The chemical problem at this site is that charged, polar and greasy groups share one surface, much of it on loops. A binder has to cover exposed aromatic rings while giving nearby charges and backbone groups something to pair with, or leaving them in water. The target is a transposase IS204/IS1001/IS1096/IS1165 zinc-finger domain-containing protein from Coprobacillaceae, possibly just one domain of it.

Target sequence: MNKELLQLFDIKDDDVEFFTVDNKELNYEINIIFKPSRKYCPNCGSIHFINKGNKKRSLVSAPINDKPVKMITYVKRYKCLDCDFSFSDINPIAYDAWSFTRTAIISILNKLKPYNTTYASIARMYGVSSTRIMDIFDTFVRIKKHTLPRVLLIDKFHFFRSTKYKYPSILMNF

The starting design is a helical minibinder of 74 residues: SLSREERKQEGKEMIQFLFDNAKIVSGQDVSEFEKRFDPDNEYHLRYLGELLFPGASDEEIDQFVSDLKEFLNN

Co-folded model of the target and the binder:
């Protein structure tokens, strides 16, 4: 397993059960199976839960040598035998409703911040449509517009801004 | 200082804000968990933190839970 490649994507080797890199015509595909990480049911605290297979997510990641990268991630799914709650491991790579890694989202937003980069040029770098880049930007701007409780949240959770996987900085001063 | 009713409303608004962001950040449907959510249940507070801060350490989640409890109980 190439540990240096995982570090380029800010992925801890200790979290990974198995990964492969596939050089496709239009992109790289990196398949990642994460190790089981749940110790208890997040609804009731029970340690009696069963494996129900994998949850697959396809994520757009930062390009390698101008070639797009798709990460295909798998985390374990479970069902609690005591309270019947269905849950999964948390995907340790930042991901969202647009199917981008967290680091890709942060990079895109930082590229848009100085206003010297277009949606179209970023879309080409990441191998996606300009509409998907616009949707990311609009979503994070819309979140910021709900300001009063969010300012209180940001002040209360200032500590988490320093973490490796902290909430995107656009909620602070975008 | 805020009245008891105003603090309750701020707590409800903070919880709604956190769930709105948890859905975005985690990319998961959190609706069944949101229906079950109990702010006095420490497992629920931790899970909410895990959804908001993927990859955070246990100590970082501990701090989130402590901060959220402080907000909700003030």
């Amino acid at each position: 397993m190439n540990k240096e490649l995982l570090q380029l994507f800010d992925i801890k080797d200790d979290d990974v059960e198995f990964f492969t890199v596939d050089n496709k015509e239009l992109n790289y595909e990196i398949n990642i199976i994460f190790k089981p990480s749940r110790k208890y049911c997040p609804n009731c605290g029970s340690i009696h839960f069963i494996n129900k297979g994998n949850k697959k997510r396809s994520l757009v990641s930062a390009p390698i040598n101008d070639k797009p990268v798709k990460m295909i991630t798998y985390v374990k799914r479970y069902k609690c035998l005591d309270c019947d709650f269905s849950f999964s491991d948390i995907n340790p790579i930042a991901y969202d409703a647009w199917s981008f890694t967290r680091t890709a989202i942060i990079s895109i937003l930082n590229k848009l911040k100085p206003y010297n980069t277009t949606y179209a040029s970023i879309a080409r770098m990441y191998g996606v449509s300009s509409t998907r880049i616009m949707d990311i930007f609009d979503t994070f701007v819309r979140i910021k517009k709900h300001t009063l409780p969010r300012v209180l949240l940001i002040d209360k959770f200032h500590f988490f801004r320093s973490t490796k996987y902290k909430y995107p900085s656009i909620l602070m001063n975008f | 200082s805020l009245s008891r009713e105003e603090r309750k409303q701020e707590g409800k608004e903070m919880i709604q804000f956190l769930f709105d962001n948890a859905k975005i950040v985690s990319g998961q449907d959190v609706s069944e968990f949101e229906k079950r959510f109990d702010p006095d249940n420490e497992y629920h507070l931790r899970y909410l933190g895990e959804l908001l801060f993927p990859g955070a350490s246990d100590e970082e989640i501990d701090q989130f839970v402590s901060d959220l409890k402080e907000f909700l109980n003030n």

All structures and outcomes here come from computer prediction, and none is a laboratory measurement. Each mutant is built on the running best and compared with it. Changes always refer to binder residues.

R36→Y + E60→W has a strongly negative predicted effect. In the starting design, R36 on helix 2 lies against the target's F85, and E60 on helix 4 just grazes the target's T163. The mutant cannot be placed reliably, so there are no new contacts to read. Both changes swap a flexible, charged side chain for a bulky ring, and either could be responsible.

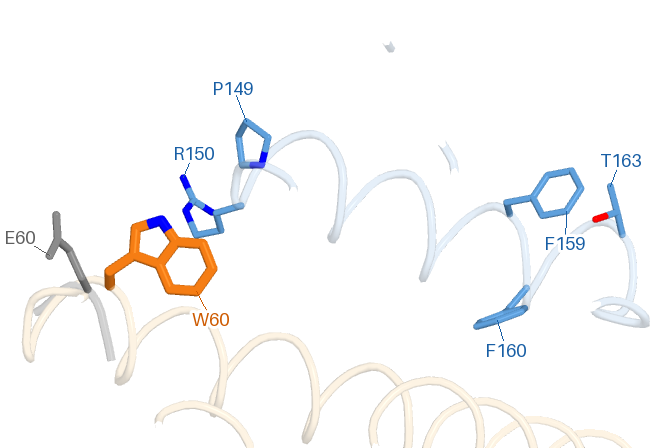
Close-up of E60→W near target P149, R150, F159, F160 and T163, with the old side chain gray, the new one orange and target residues blue, as in all the close-ups. Only one of the repeated predictions is pictured each time, with dashes for its possible hydrogen bonds; the text follows the consensus of the predictions, so the two can differ.

For E13→Q + Y47→V, the predicted effect is also strongly negative. E13 on helix 1 has no consistent target contact, whereas Y47 on helix 3 rests against the target's R38, P42 and F85. No trustworthy pose emerges for the mutant. Valine is much shorter than tyrosine and suits a helix less well, which makes it the likelier cause, though the pairing leaves that unproven.

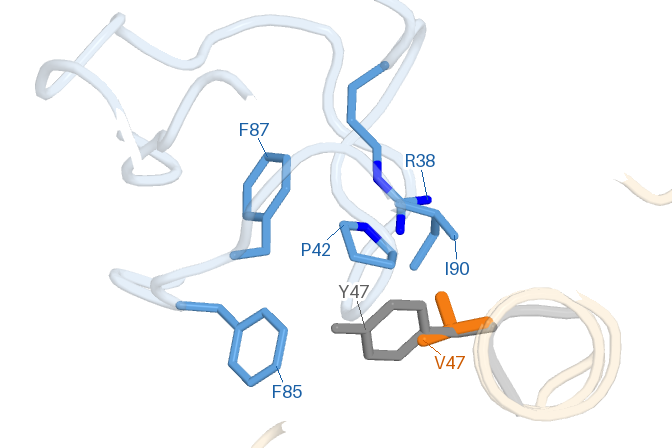
Y47→V, overlaid on the earlier design's pose, with target R38, P42, F85, F87 and I90.

With Q28→P, the predicted effect is positive. Q28 on helix 2 only brushes the target's K55, S88 and I90, and the proline makes no lasting contact. The binder repositions, however. Its I24 leaves target I143 and gains a backbone hydrogen bond to target W98, its V25 pairs backbone to backbone with target A97, and its P54 settles against target Y95. Proline restricts the chain and may favor this arrangement indirectly. This mutant becomes the running best.

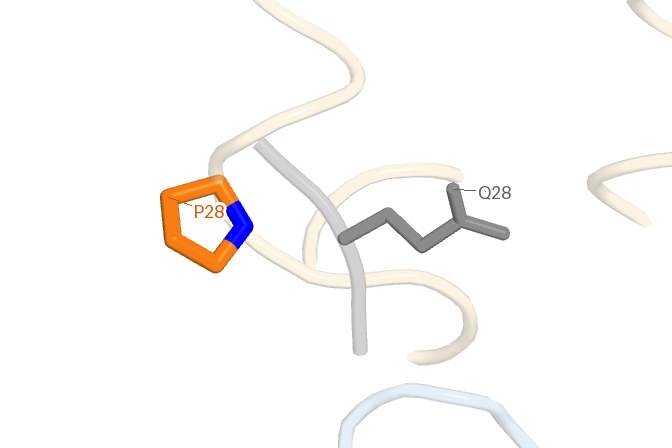
Q28→P, with the old binder overlaid on the new pose and no target residue near enough to draw.

I24→N gives a large negative predicted effect. I24 on helix 1 makes the backbone hydrogen bond to target W98, and the asparagine mutant has no dependable pose. Asparagine has the same backbone groups, so that bond alone does not explain the result. The hydrophobic side chain may help hold this stretch in place.

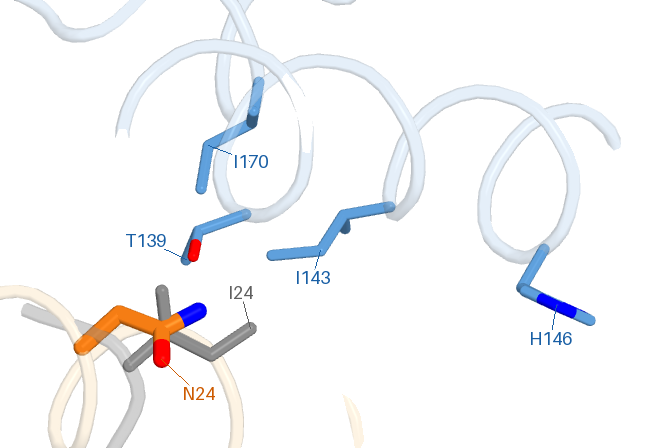
I24→N with target T139, I143, H146 and I170.

The predicted effect of N21→Q is positive. N21 on helix 1 skims the target's L152, while the longer glutamine finds no regular partner. As the pose adjusts, binder M14 packs against target L153 and binder E70 forms a salt bridge with target K156. Glutamine is generally more comfortable in a helix than asparagine, so the benefit may come through the binder's own shape. The change joins Q28→P in the running best.

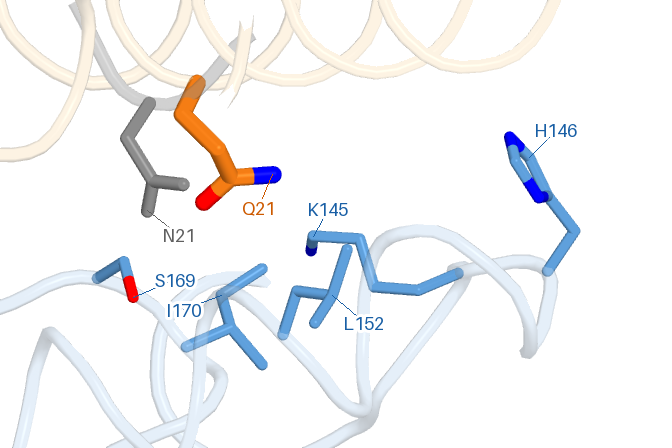
N21→Q with target K145, H146, L152, S169 and I170.

Y43→R + E60→Q comes out negative in the prediction. Y43 on helix 3 covers the target's Y40, C44 and G45. Arginine still reaches C44 and G45 but trades Y40 for P42. At position 60, the glutamate has by now come to lie against target Y165, a contact glutamine does not keep. The binder also moves and loses the M14 and E70 contacts it had just gained. Giving up ring-to-ring packing is a plausible cost, but the two changes cannot be separated.

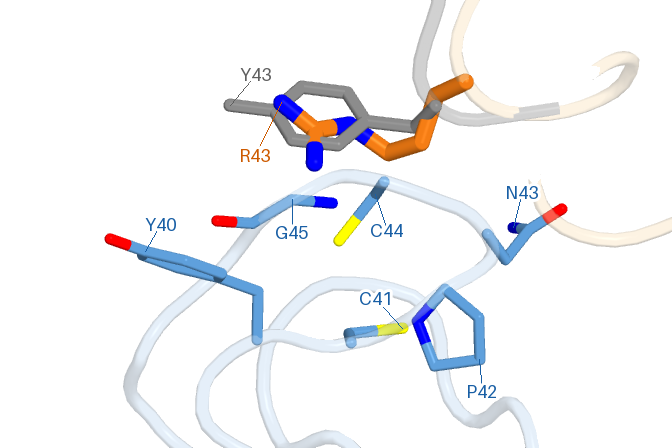
Y43→R with target Y40, C41, P42, N43, C44 and G45.

R4→K + E42→P has a positive predicted effect. Neither position, on helix 1 and helix 3 respectively, holds a steady target contact before or after. The pose shifts and the salt bridge from binder E70 to target K156 disappears, so the contacts do not account for the gain. Proline often fits well at the start of a helix and might steady the neighboring Y43 and H44, but neither change is tested alone. Both are carried into the running best.

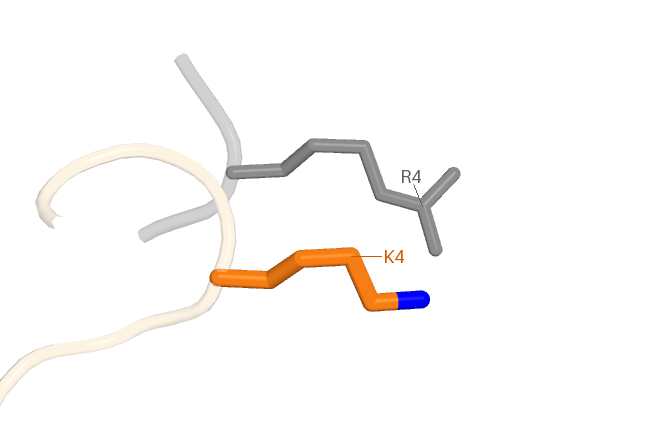
R4→K, with no target residue close enough to be shown.

For R36→F, the predicted effect is sharply negative. Phenylalanine touches the target's F85 just as arginine does, but the binder shifts and its F33 loses hold of that same ring. The new ring may displace its neighbor, where a flexible arginine can share the surface. That would also fit the earlier mutant containing R36→Y. An exposed aromatic on the target does not always have room for another aromatic partner.

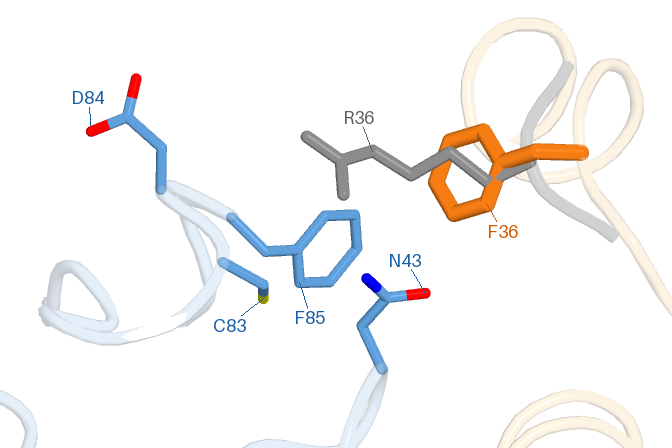
R36→F with target N43, C83, D84 and F85.

E50→Q has a negative predicted effect. E50 on helix 3 forms a salt bridge with the target's R38 and lies against its I90. Glutamine keeps the I90 contact and hydrogen bonds to R38 in a shifted pose. Because the two side chains are almost the same size and shape, the missing negative charge is the most natural explanation.

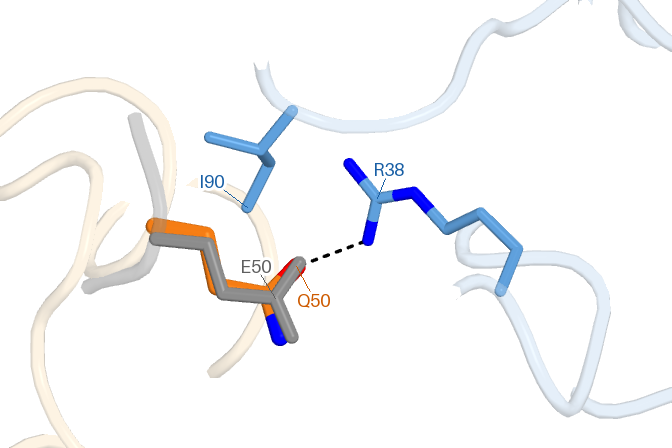
E50→Q with target R38 and I90.

The predicted effect of F33→I + R36→Q is negative. Both original residues, on helix 2, lean on the target's F85. After the binder shifts, isoleucine still touches that ring, while glutamine leaves it and hydrogen bonds to target N43. The new bond apparently does not make up for thinner coverage of F85, although the share due to each change is unknown.

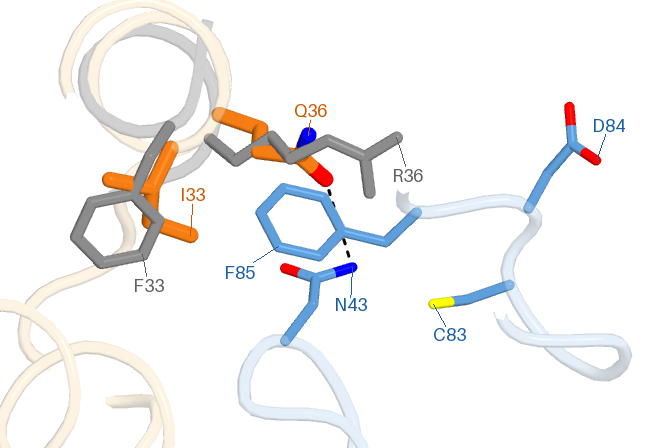
F33→I + R36→Q with target N43, C83, D84 and F85.

Y47→E + E50→Q is strongly negative in its predicted effect. The pair effectively moves the acid one turn along helix 3. E47 takes over the salt bridge to target R38 and keeps the tyrosine's contact with target P42, but not with F85. Q50 retains only target I90, and binder F33 comes off F85 as the pose moves. The drop is larger than for E50→Q alone, suggesting that a relocated salt bridge cannot replace the packing of Y47.

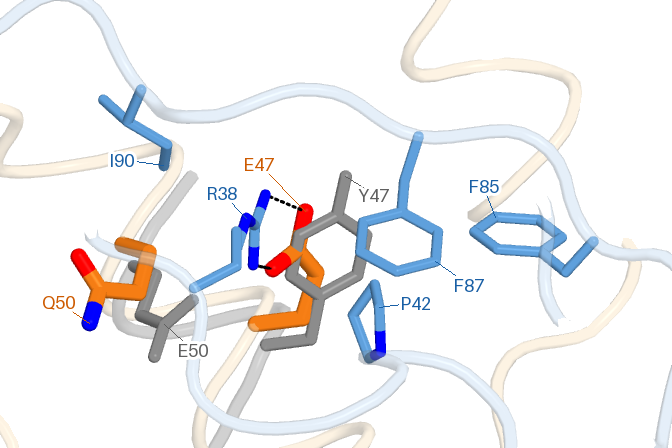
Y47→E + E50→Q with target R38, P42, F85, F87 and I90.

With L68→F + F71→D, both on helix 4, the predicted effect is negative. L68 sits against the target's F160, and the larger phenylalanine does not keep that contact. F71 has no stable target partner in the running best, and aspartate only grazes target K156 and F157. Binder F17 picks up target L148 in the altered pose. The loss might reflect poorer packing at F160, or disruption of the binder's own fold when an aromatic becomes an acid.

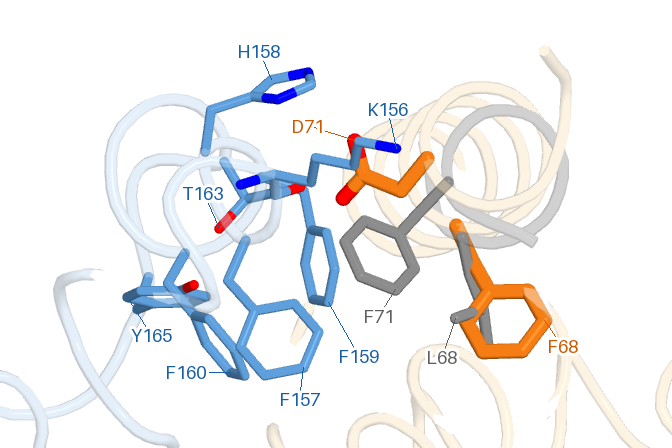
L68→F + F71→D with target K156, F157, H158, F159, F160, T163 and Y165.

F53→L produces a negative predicted effect. Neither side chain at this loop position touches the target consistently, so direct contacts offer no explanation. The pose does move, and the phenylalanine may be supporting the loop that presents binder P54 to target Y95.

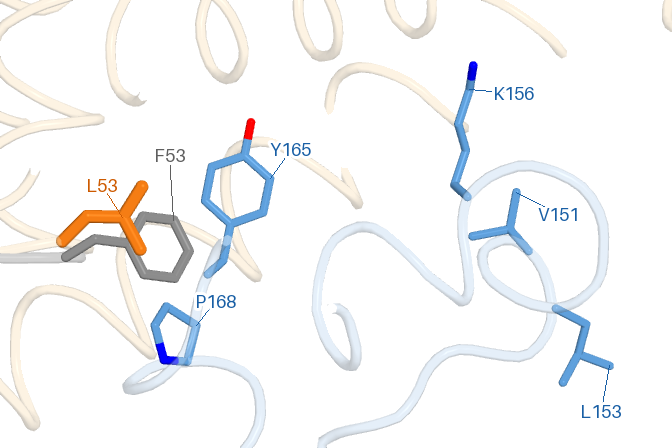
F53→L with target V151, L153, K156, Y165 and P168.

For V25→Y + Y47→R, the predicted effect is large and negative. On helix 1, tyrosine preserves the valine's packing against target Y95 and its backbone bonds to target D96 and A97, and it also reaches target F140. On helix 3, arginine still touches target P42 and F85 but brings a positive charge close to target R38. The binder shifts, its F17 gaining target L148 and its F33 losing F85. Charge repulsion is a reasonable suspect, though V25→Y cannot be judged separately.

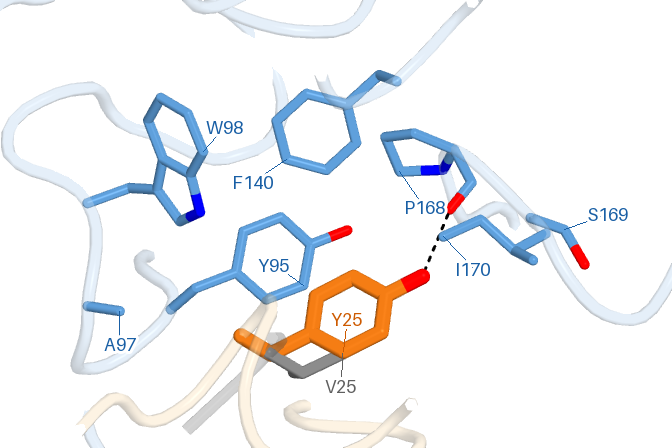
V25→Y with target Y95, A97, W98, F140, P168, S169 and I170.

F33→Y + E50→D has a strongly negative predicted effect. The contacts look much the same: Y33 lies on target F85, and D50 keeps both the salt bridge to target R38 and the packing on I90. The pose shifts, and binder Y47 now also touches R38. Nothing here clearly explains the drop. The shorter acid may pull the helix out of position, or the added hydroxyl may sit poorly.

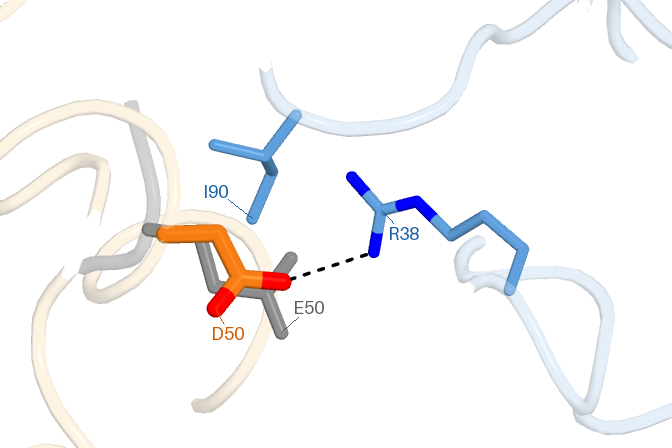
E50→D with target R38 and I90.

The predicted effect of E50→N is strongly negative. Asparagine still touches the target's I90 but makes no bond to R38, against which binder Y47 comes to rest in the shifted pose. Glutamine, neutral but full length, keeps a hydrogen bond and costs less. Together with the aspartate mutant, this suggests that both charge and reach matter at position 50.

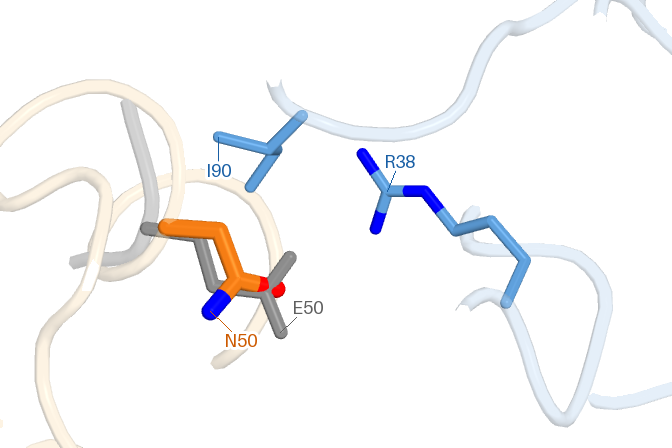
E50→N with target R38 and I90.

The best design overall carries R4→K + N21→Q + Q28→P + E42→P. Its predicted improvement over the start is large, and its interface is modelled with confidence.

Final sequence: SLSKEERKQEGKEMIQFLFDQAKIVSGPDVSEFEKRFDPDNPYHLRYLGELLFPGASDEEIDQFVSDLKEFLNN

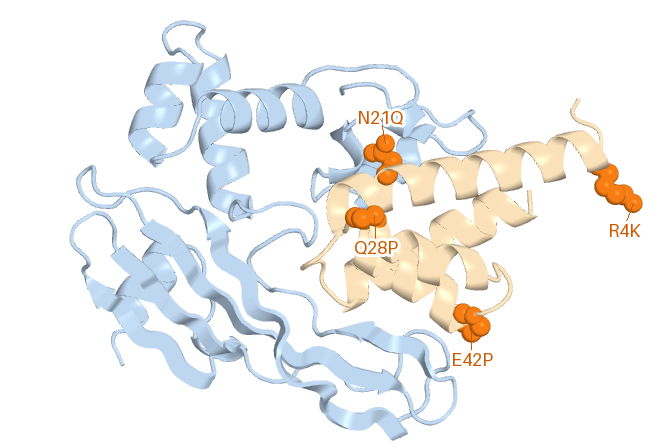
The whole final complex, with the target pale blue, the binder pale orange and the side chains that differ from the start as orange spheres.

The predictions favor a binder that surrounds the target's F85 with phenylalanine at 33, a flexible arginine at 36 and tyrosine at 47, which also covers target P42. Next to that cluster they favor glutamate at 50, long enough and suitably charged to pair with target R38 while lying on I90. Tyrosine at 43 covers target Y40, C44 and G45, and H44, which is never varied, hydrogen bonds to target N43.

Elsewhere, the backbone of binder I24 and V25 bonds to the target's D96 to W98 loop, with a hydrophobic side chain preferred over asparagine at 24. Binder V25 and P54 pack against target Y95, while M14, D67 and L68 meet target F160. None of the retained changes makes a steady target contact itself, so the gains seem to come from how the binder presents its existing contact residues.

The predictions argue against phenylalanine at 36, a neutral or shortened side chain at 50, and leucine in place of F53. On the weaker evidence of paired changes, they also discourage tyrosine at 36, replacing F33, Y43 or L68, and putting a small or charged residue at 47, especially a positive one beside the target's R38.